Designing a minibinder against a Litoreibacter tissue inhibitor of metalloproteinase

A glutamate sits on a loop of the tissue inhibitor of metalloproteinase from Litoreibacter, holding its negative charge beside a patch of hydrophobic strand residues. A 65-residue helical minibinder is modelled across both loop and patch. Every structure and binding outcome here comes from computed models of the complex, and none is measured.

The target sequence is: MISRKITATTAALAALLALPLAAQTTQCTFTTECFESESCTDTSFSMAIEQTEGKTALVSDAETVTASVGGSDTVRVYVGVTDSAFHLMSRAADGTARYSTHLYEGPMVVSYLGNCEGAD

The starting binder is: MTEEEKFFKLRDKYFEKLKKAKTKAEHNKLMKEFWREARPFPSLPHLAFKTMKEFMKLFREKFEQ

Structure prediction before any mutation:
């Protein structure tokens, strides 16, 4: 069967592709940083919201944070706890996003203002 | 000097200060000062967060068992 590489693989992979896939990735970009009571400044910080098999994580080049999801009909909220910080992220349907991390040692808070892509 | 080289000089300066800190309060104050000085590097927040994690590891090694 010369076309076996397509037909057989397609049948197996098509079944996998036909299943509801729980993986979703939303890209967020934060361009303003606010530190404690200091004036806010320009920044460039990217983060992704990854949802796979009913699990959610906040992923950046700095770390991956396992998160619980909550919020309201108009704003989705993500809360994560790591060994170094509490993490809070909120995201509105129009893409507006706010991210805060509360570092345990200090204590101190750093907040970010930005936007997420509108993936539902 | 590149922005990253300036950032790493700042990090090394604070790492040396942190090694000398004798109390949790001194260590926490220095970490906040580091962040304040790192803010002029707006393209490097990922490095600032990674650096803070290293500083917090030093805190735990020094003040916790």
């Amino acid at each position: 069967m010369i076309s076996r590489k397509i037909t057989a693989t397609t049948a197996a992979l098509a079944a996998l592709l036909a299943l509801p896939l729980a993986a979703q990735t939303t890209q967020c970009t934060f361009t303003t940083e606010c530190f404690e009571s200091e004036s806010c400044t320009d920044t460039s910080f990217s983060m992704a919201i990854e949802q796979t098999e009913g699990k959610t994580a906040l992923v950046s080049d700095a770390e991956t944070v396992t998160a619980s999801v909550g919020g309201s009909d108009t704003v989705r909220v993500y809360v994560g706890v790591t060994d170094s910080a509490f993490h809070l992220m909120s995201r509105a349907a129009d893409g507006t996003a706010r991210y805060s991390t509360h570092l345990y040692e200090g204590p101190m808070v750093v907040s970010y203002l930005g936007n997420c892509e509108g993936a539902d | 000097m590149t922005e990253e080289e300036k950032f790493f000089k700042l990090r090394d300066k604070y790492f040396e200060k942190l090694k000398k800190a004798k109390t949790k309060a001194e260590h926490n104050k220095l970490m906040k000062e580091f962040w304040r000085e790192a803010r002029p590097f707006p393209s490097l927040p990922h490095l600032a967060f990674k650096t803070m994690k290293e500083f917090m590891k030093l805190f735990r090694e020094k003040f916790e068992q």

That glutamate is the target's Glu105. The binder's second helix lays Trp35 against the target's Phe35, Met108 and Val110, while its third helix sets Phe49 against the target's Phe45, Thr101 and Tyr112. Each round edits the best binder so far, called the working design.

What do P42K, M52I and M56S do to the interaction? They are predicted to tighten it greatly, and all enter the working design. The binder's Lys42 keeps its loop's backbone hydrogen bonds and adds contact with target Asp42, while binder Ile52 meets target Leu103 instead of Met108. Binder Ser56 trades methionine's broad contact for a hydrogen bond to target Glu105. A small hydroxyl plausibly suits that acidic edge, though the edits share the credit.

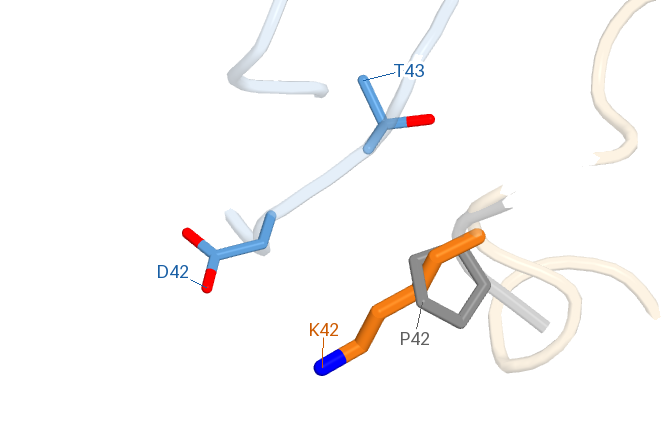
P42K is shown with the old side chain in gray, the new one in orange, and target Asp42 and Thr43 in blue. Here and below, any dashes link polar atoms that lie close in one sampled model; the description keeps to bonds found in a majority of the models.

Are N28R, F49E and F55W favourable for binding? No, they are predicted to be strongly unfavourable, and the binder can no longer be placed reliably. Binder Asn28 had touched the target's Glu105 loop, which binder Phe55 only grazed. Putting a carboxylate where binder Phe49 met the target's aromatic rings is one possible cause.

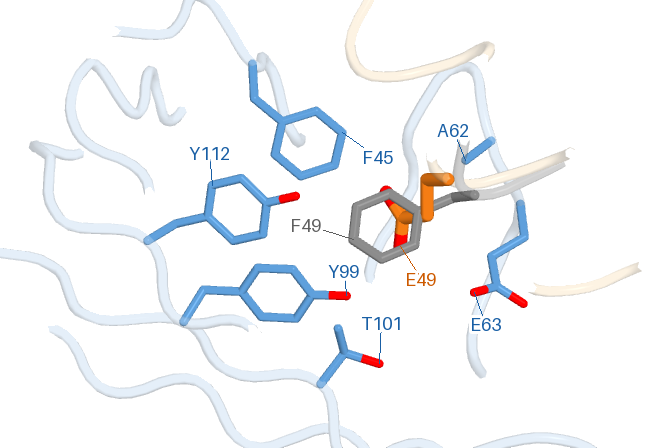
F49E is shown with target Phe45, Thr101 and Tyr112.

True or false: would K32L, F55Y and F59W cost some binding? True, the predicted loss is large. Binder Leu32 reaches target Phe35 but lacks lysine's hydrogen bond to the backbone of target Pro107, which may help anchor that loop. The binder's Tyr55 finds no lasting partner, and its Trp59 simply keeps the contact with target Glu105.

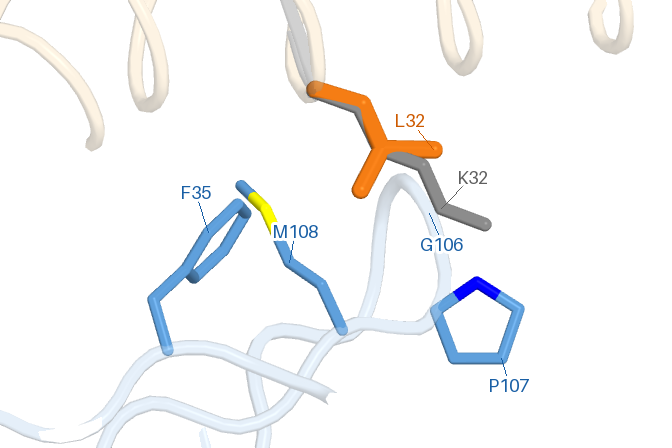
K32L is shown with target Phe35, Gly106, Pro107 and Met108.

How do K42Y and K50L affect the interaction? They loosen it sharply in the prediction, leaving no trustworthy arrangement to inspect. The binder's lysines had rested against target Asp42 and Ala62, so losing their positive charges beside an acidic surface may be to blame.

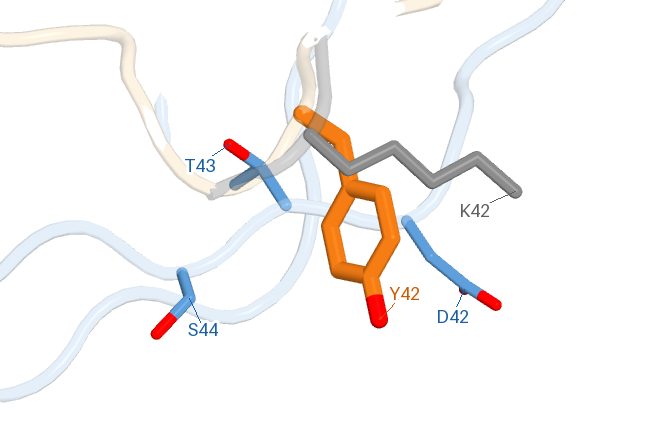
K42Y is shown with target Asp42, Thr43 and Ser44.

Could you say whether F49R, K53R and F59V are favourable? They are predicted to be unfavourable. Binder Arg49 gains a salt bridge to target Glu63 and hydrogen bonds to target Thr101 and Tyr112, while the binder's Arg53 and Val59 keep their predecessors' partners. However, the binder's loop loses its backbone bond to target Thr43, and the new bonds may not repay the cost of stripping water from arginine.

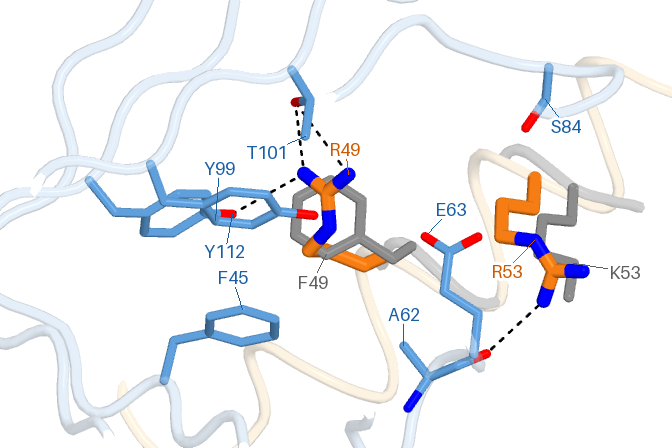
F49R and K53R are shown with target Phe45, Glu63, Thr101 and Tyr112.

Is it true that H27F and S56M would cost binding? Yes, much of the predicted binding is lost. The binder's His27 and Ser56 both hydrogen-bonded to target Glu105. Now its Phe27 has no stable contact and its Met56 only leans against the target's Ser84, Tyr104 and Glu105, probably leaving the carboxylate short of partners.

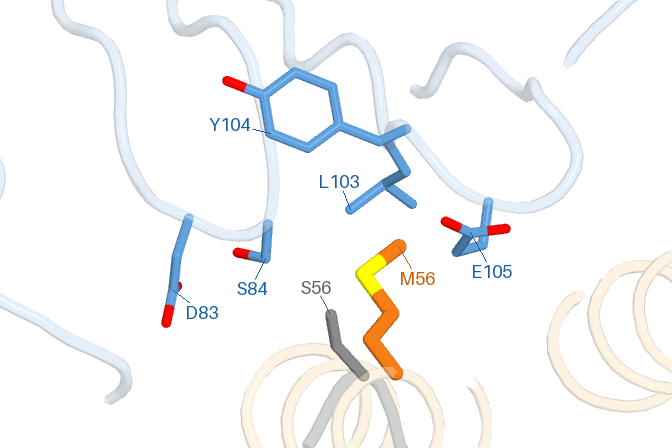
S56M is shown with target Ser84, Tyr104 and Glu105.

What happens to the interaction with R39N and F59M? It is predicted to loosen greatly, and the binder's position becomes uncertain. Binder Arg39 had formed salt bridges with target Glu33 and Glu38 and bonded to the nearby backbone. Short, neutral asparagine is unlikely to replace that network, though removing the binder's Phe59 ring from target Glu105 may also matter.

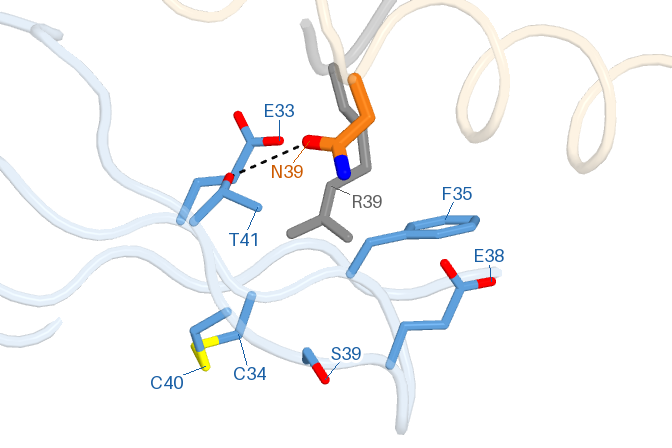
R39N is shown with target Glu33, Phe35, Glu38 and Ser39.

Do W35V, H46G and K50M favour binding? No, they are computed to be highly unfavourable, with no dependable model of the complex. Valine probably covers too little of the hydrophobic patch under binder Trp35. Glycine also removes the side chain that met target Asp61 and may weaken the helix, while methionine removes a charge beside target Ala62.

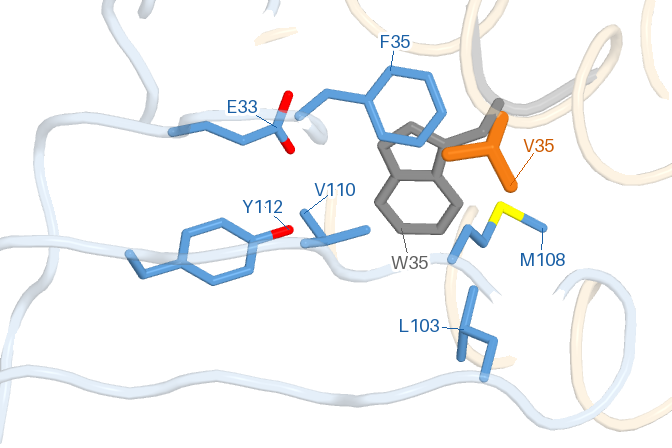
W35V is shown with target Phe35, Met108 and Val110.

True or false: would K42T and F49L give up binding? True, and the expected loss is large. Binder Thr42 preserves the loop's contacts but carries no charge. Binder Leu49 touches target Phe45 and Ala62, leaving target Thr101 and Tyr112, and binder Trp35 slips off target Met108. Thinner coverage of the strands may explain the result.

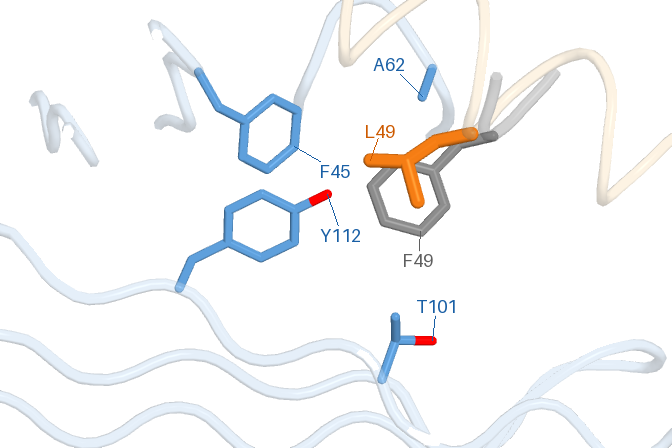
F49L is shown with target Phe45, Ala62, Thr101 and Tyr112.

What do H27F and K53A do to the interaction? They tighten it in the prediction, and both join the working design. Binder Phe27 lies against target Glu105 without histidine's hydrogen bond, though this time binder Ser56 still supplies one. Binder Ala53 gives up a salt bridge to target Glu63 and only brushes target Ser84. These contacts do not explain the gain.

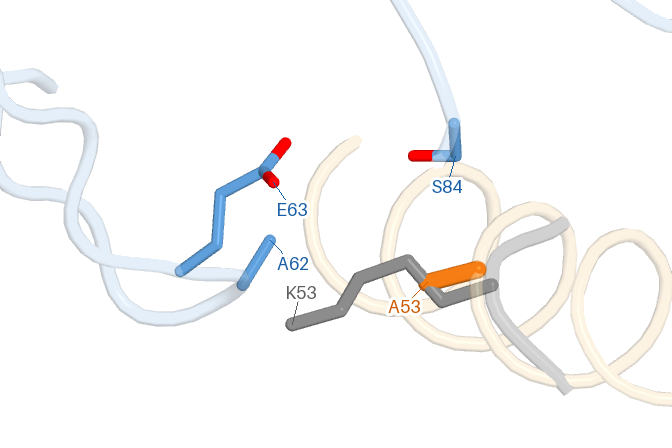
K53A is shown with target Ala62, Glu63 and Ser84.

Would you call W35V and S56H favourable? They are predicted to be very unfavourable. Binder His56 keeps a bond to target Glu105 and adds one to the backbone of target Asp83, but binder Val35 falls short of target Glu33 and Val110. The binder's Asn28 and Lys32 also let go of target Gly106, suggesting a less well seated second helix.

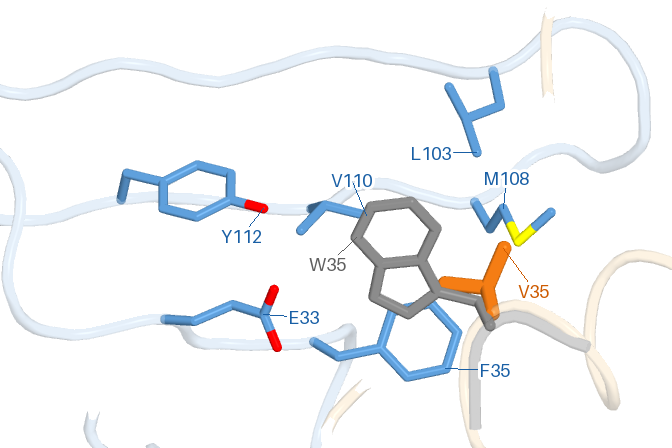
W35V is shown with target Glu33, Phe35, Met108 and Val110.

Is it true that F49Y and A53G would weaken binding? Yes, some predicted binding is lost. Binder Tyr49 keeps the ring's contacts and adds hydrogen bonds to target Thr101 and Tyr112, while binder Gly53 still skims target Ser84. The cost is not evident in the contacts, and may come from burying a hydroxyl or putting flexible glycine in a helix.

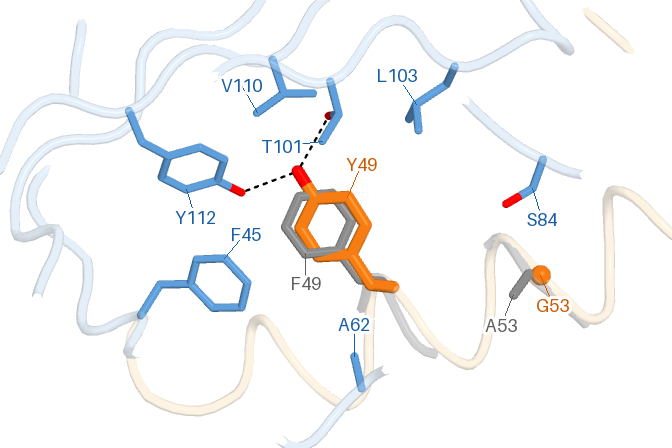
F49Y and A53G are shown with target Phe45, Ser84, Thr101 and Tyr112.

How does the interaction respond to F27N and A53L? It loosens markedly in the model. Binder Asn27 loses the ring's contact with target Glu105. Binder Leu53 reaches target Glu63, where a greasy side chain may shield the charge from water without offering it a partner.

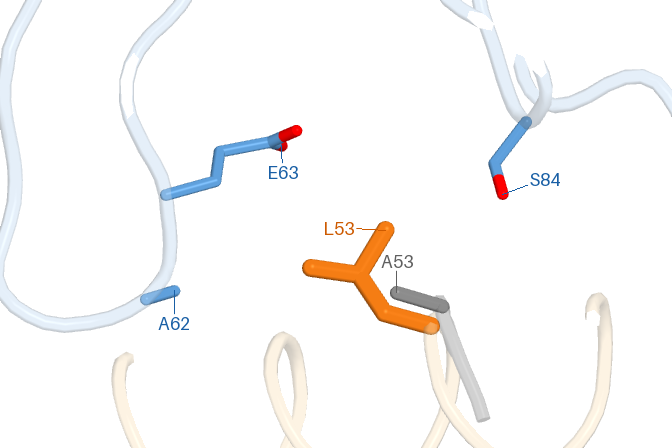
A53L is shown with target Ala62, Glu63 and Ser84.

Are W35T, K42P and F49L a favourable combination? No, the prediction is unfavourable. Binder Thr35, like valine, misses target Glu33 and Val110. Binder Pro42 keeps the backbone bonds but leaves target Asp42, and binder Leu49 holds target Phe45 and Tyr112 without Thr101. Each smaller side chain covers less of the target, which plausibly adds up.

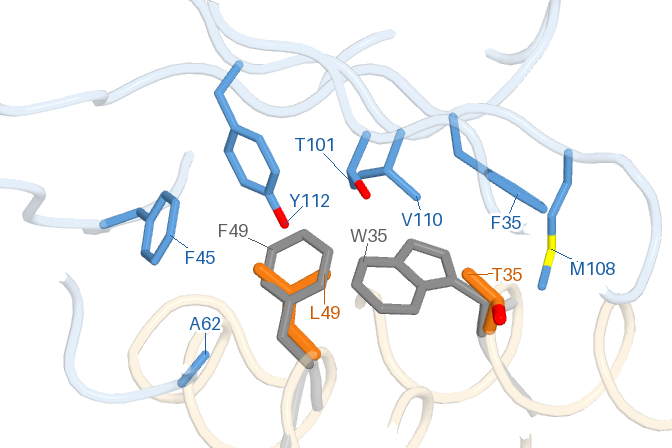
W35T and F49L are shown with target Phe35, Phe45, Met108 and Tyr112.

True or false: would F8Y, K42P and S56M cost binding? True, the computed loss is severe, and no convincing placement emerges. Binder Phe8 had no regular contact with the target. The other edits restore starting residues, so losing the lysine beside target Asp42 and the hydroxyl at target Glu105 is the likelier explanation.

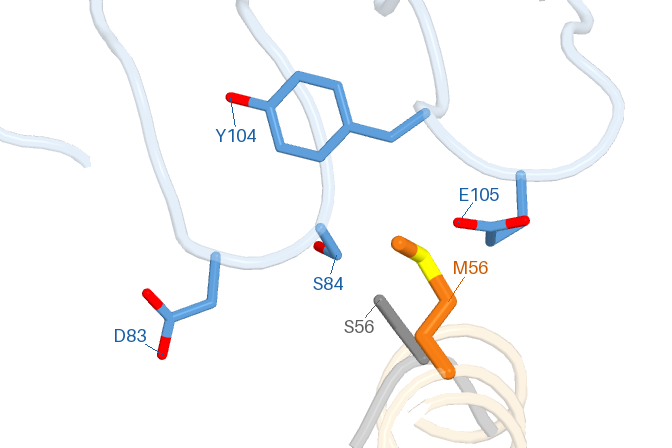
S56M is shown with target Asp83, Ser84, Tyr104 and Glu105.

What effect do F27Y and F49I have on the interaction? They are expected to loosen it considerably. Binder Tyr27 still rests on target Glu105, but binder Ile49 exchanges target Thr101 and Tyr112 for Ala62 while staying on target Phe45. Isoleucine branches close to the backbone and may be poorly shaped to span these aromatic rings.

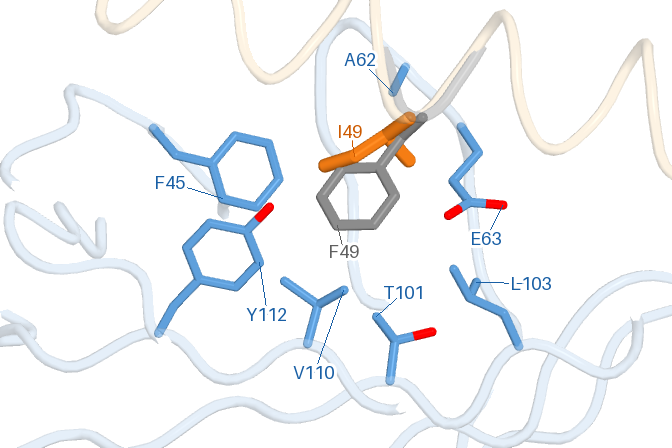
F49I is shown with target Phe45, Ala62, Thr101 and Tyr112.

Could I52Y and R60N be favourable for binding? No, they are modelled as strongly unfavourable. Binder Tyr52 adds contact with target Glu105 and Met108, but the binder's Phe27, Trp35 and Ser56 each lose a contact, as though the ring crowds the interface. Binder Asn60 also drops arginine's hydrogen bond to the backbone of target Asp83.

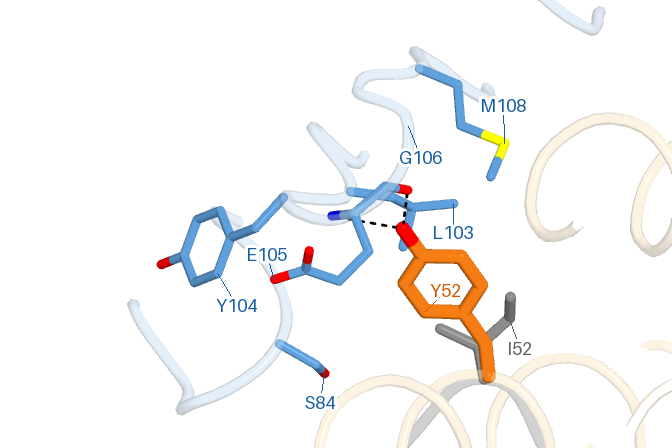
I52Y is shown with target Leu103, Glu105 and Met108.

Is it true that W35Y and F49L would cost binding? No, predicted binding improves, and both enter the working design. Binder Tyr35 keeps tryptophan's partners and adds a hydrogen bond to target Glu33, while binder Leu49 leaves target Thr101 but retains target Phe45 and Tyr112. The earlier losses involving F49L hint that tyrosine supplies the benefit, but neither edit is tested alone.

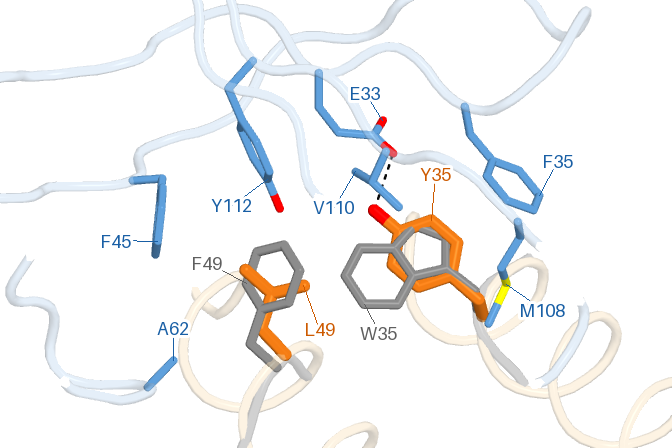
W35Y and F49L are shown with target Glu33, Phe35, Phe45 and Tyr112.

What do H46M and I52G do to the interaction? They are predicted to loosen it greatly. Binder Met46 extends from target Asp61 to target Phe45 and Ser60, but binder Gly52 has no side chain to offer target Leu103. Binder Tyr35 now touches that leucine and leaves target Glu33, perhaps shifting toward the gap.

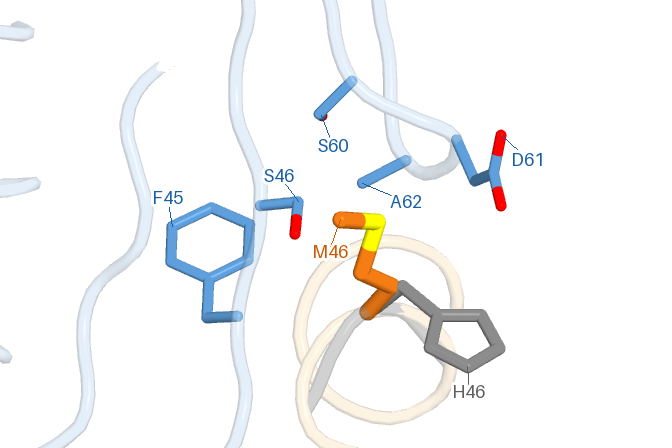
H46M is shown with target Phe45, Ser60 and Asp61.

The best design overall carries H27F, W35Y, P42K, F49L, M52I, K53A and M56S. Its interface is modelled with confidence, and it is predicted to bind far better than the starting binder.

Its sequence is: MTEEEKFFKLRDKYFEKLKKAKTKAEFNKLMKEFYREARPFKSLPHLALKTIAEFSKLFREKFEQ

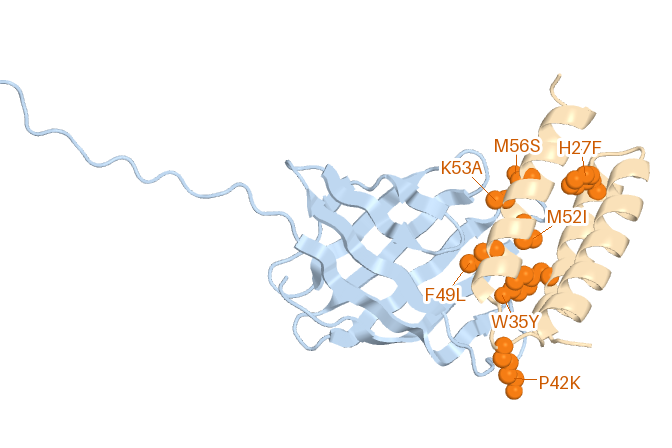
The whole final complex is shown with the target in pale blue, the binder in pale orange, and side chains that differ from the start as orange spheres.

Because the edits come in groups, the preference at each position is an inference. On the binder's second helix, the predictions favour a large aromatic at position 35, with tyrosine both covering the target's Phe35, Met108 and Val110 and bonding to its Glu33. Around that ring, the best design keeps Arg36 and Arg39 facing the target's Glu33 and Glu38 region, Asn28 and Lys32 holding the backbone of target Gly106 and Pro107, and Phe27 against target Glu105.

In the binder's loop, the predictions favour lysine at 42, with its backbone bonded to target Thr43 and Ser44. On the third helix, they favour a hydrophobic residue at 49 that reaches both target Phe45 and Tyr112, either phenylalanine or, alongside binder Tyr35, leucine. They also favour isoleucine at 52 against target Leu103, alanine at 53, serine at 56 bonded to target Glu105, and arginine at 60 reaching target Asp83. They weigh against small residues at binder position 35, charge at 49, bulk at 56, glycine in the third helix, and removing the positive side chains at 32, 39, 42 and 50.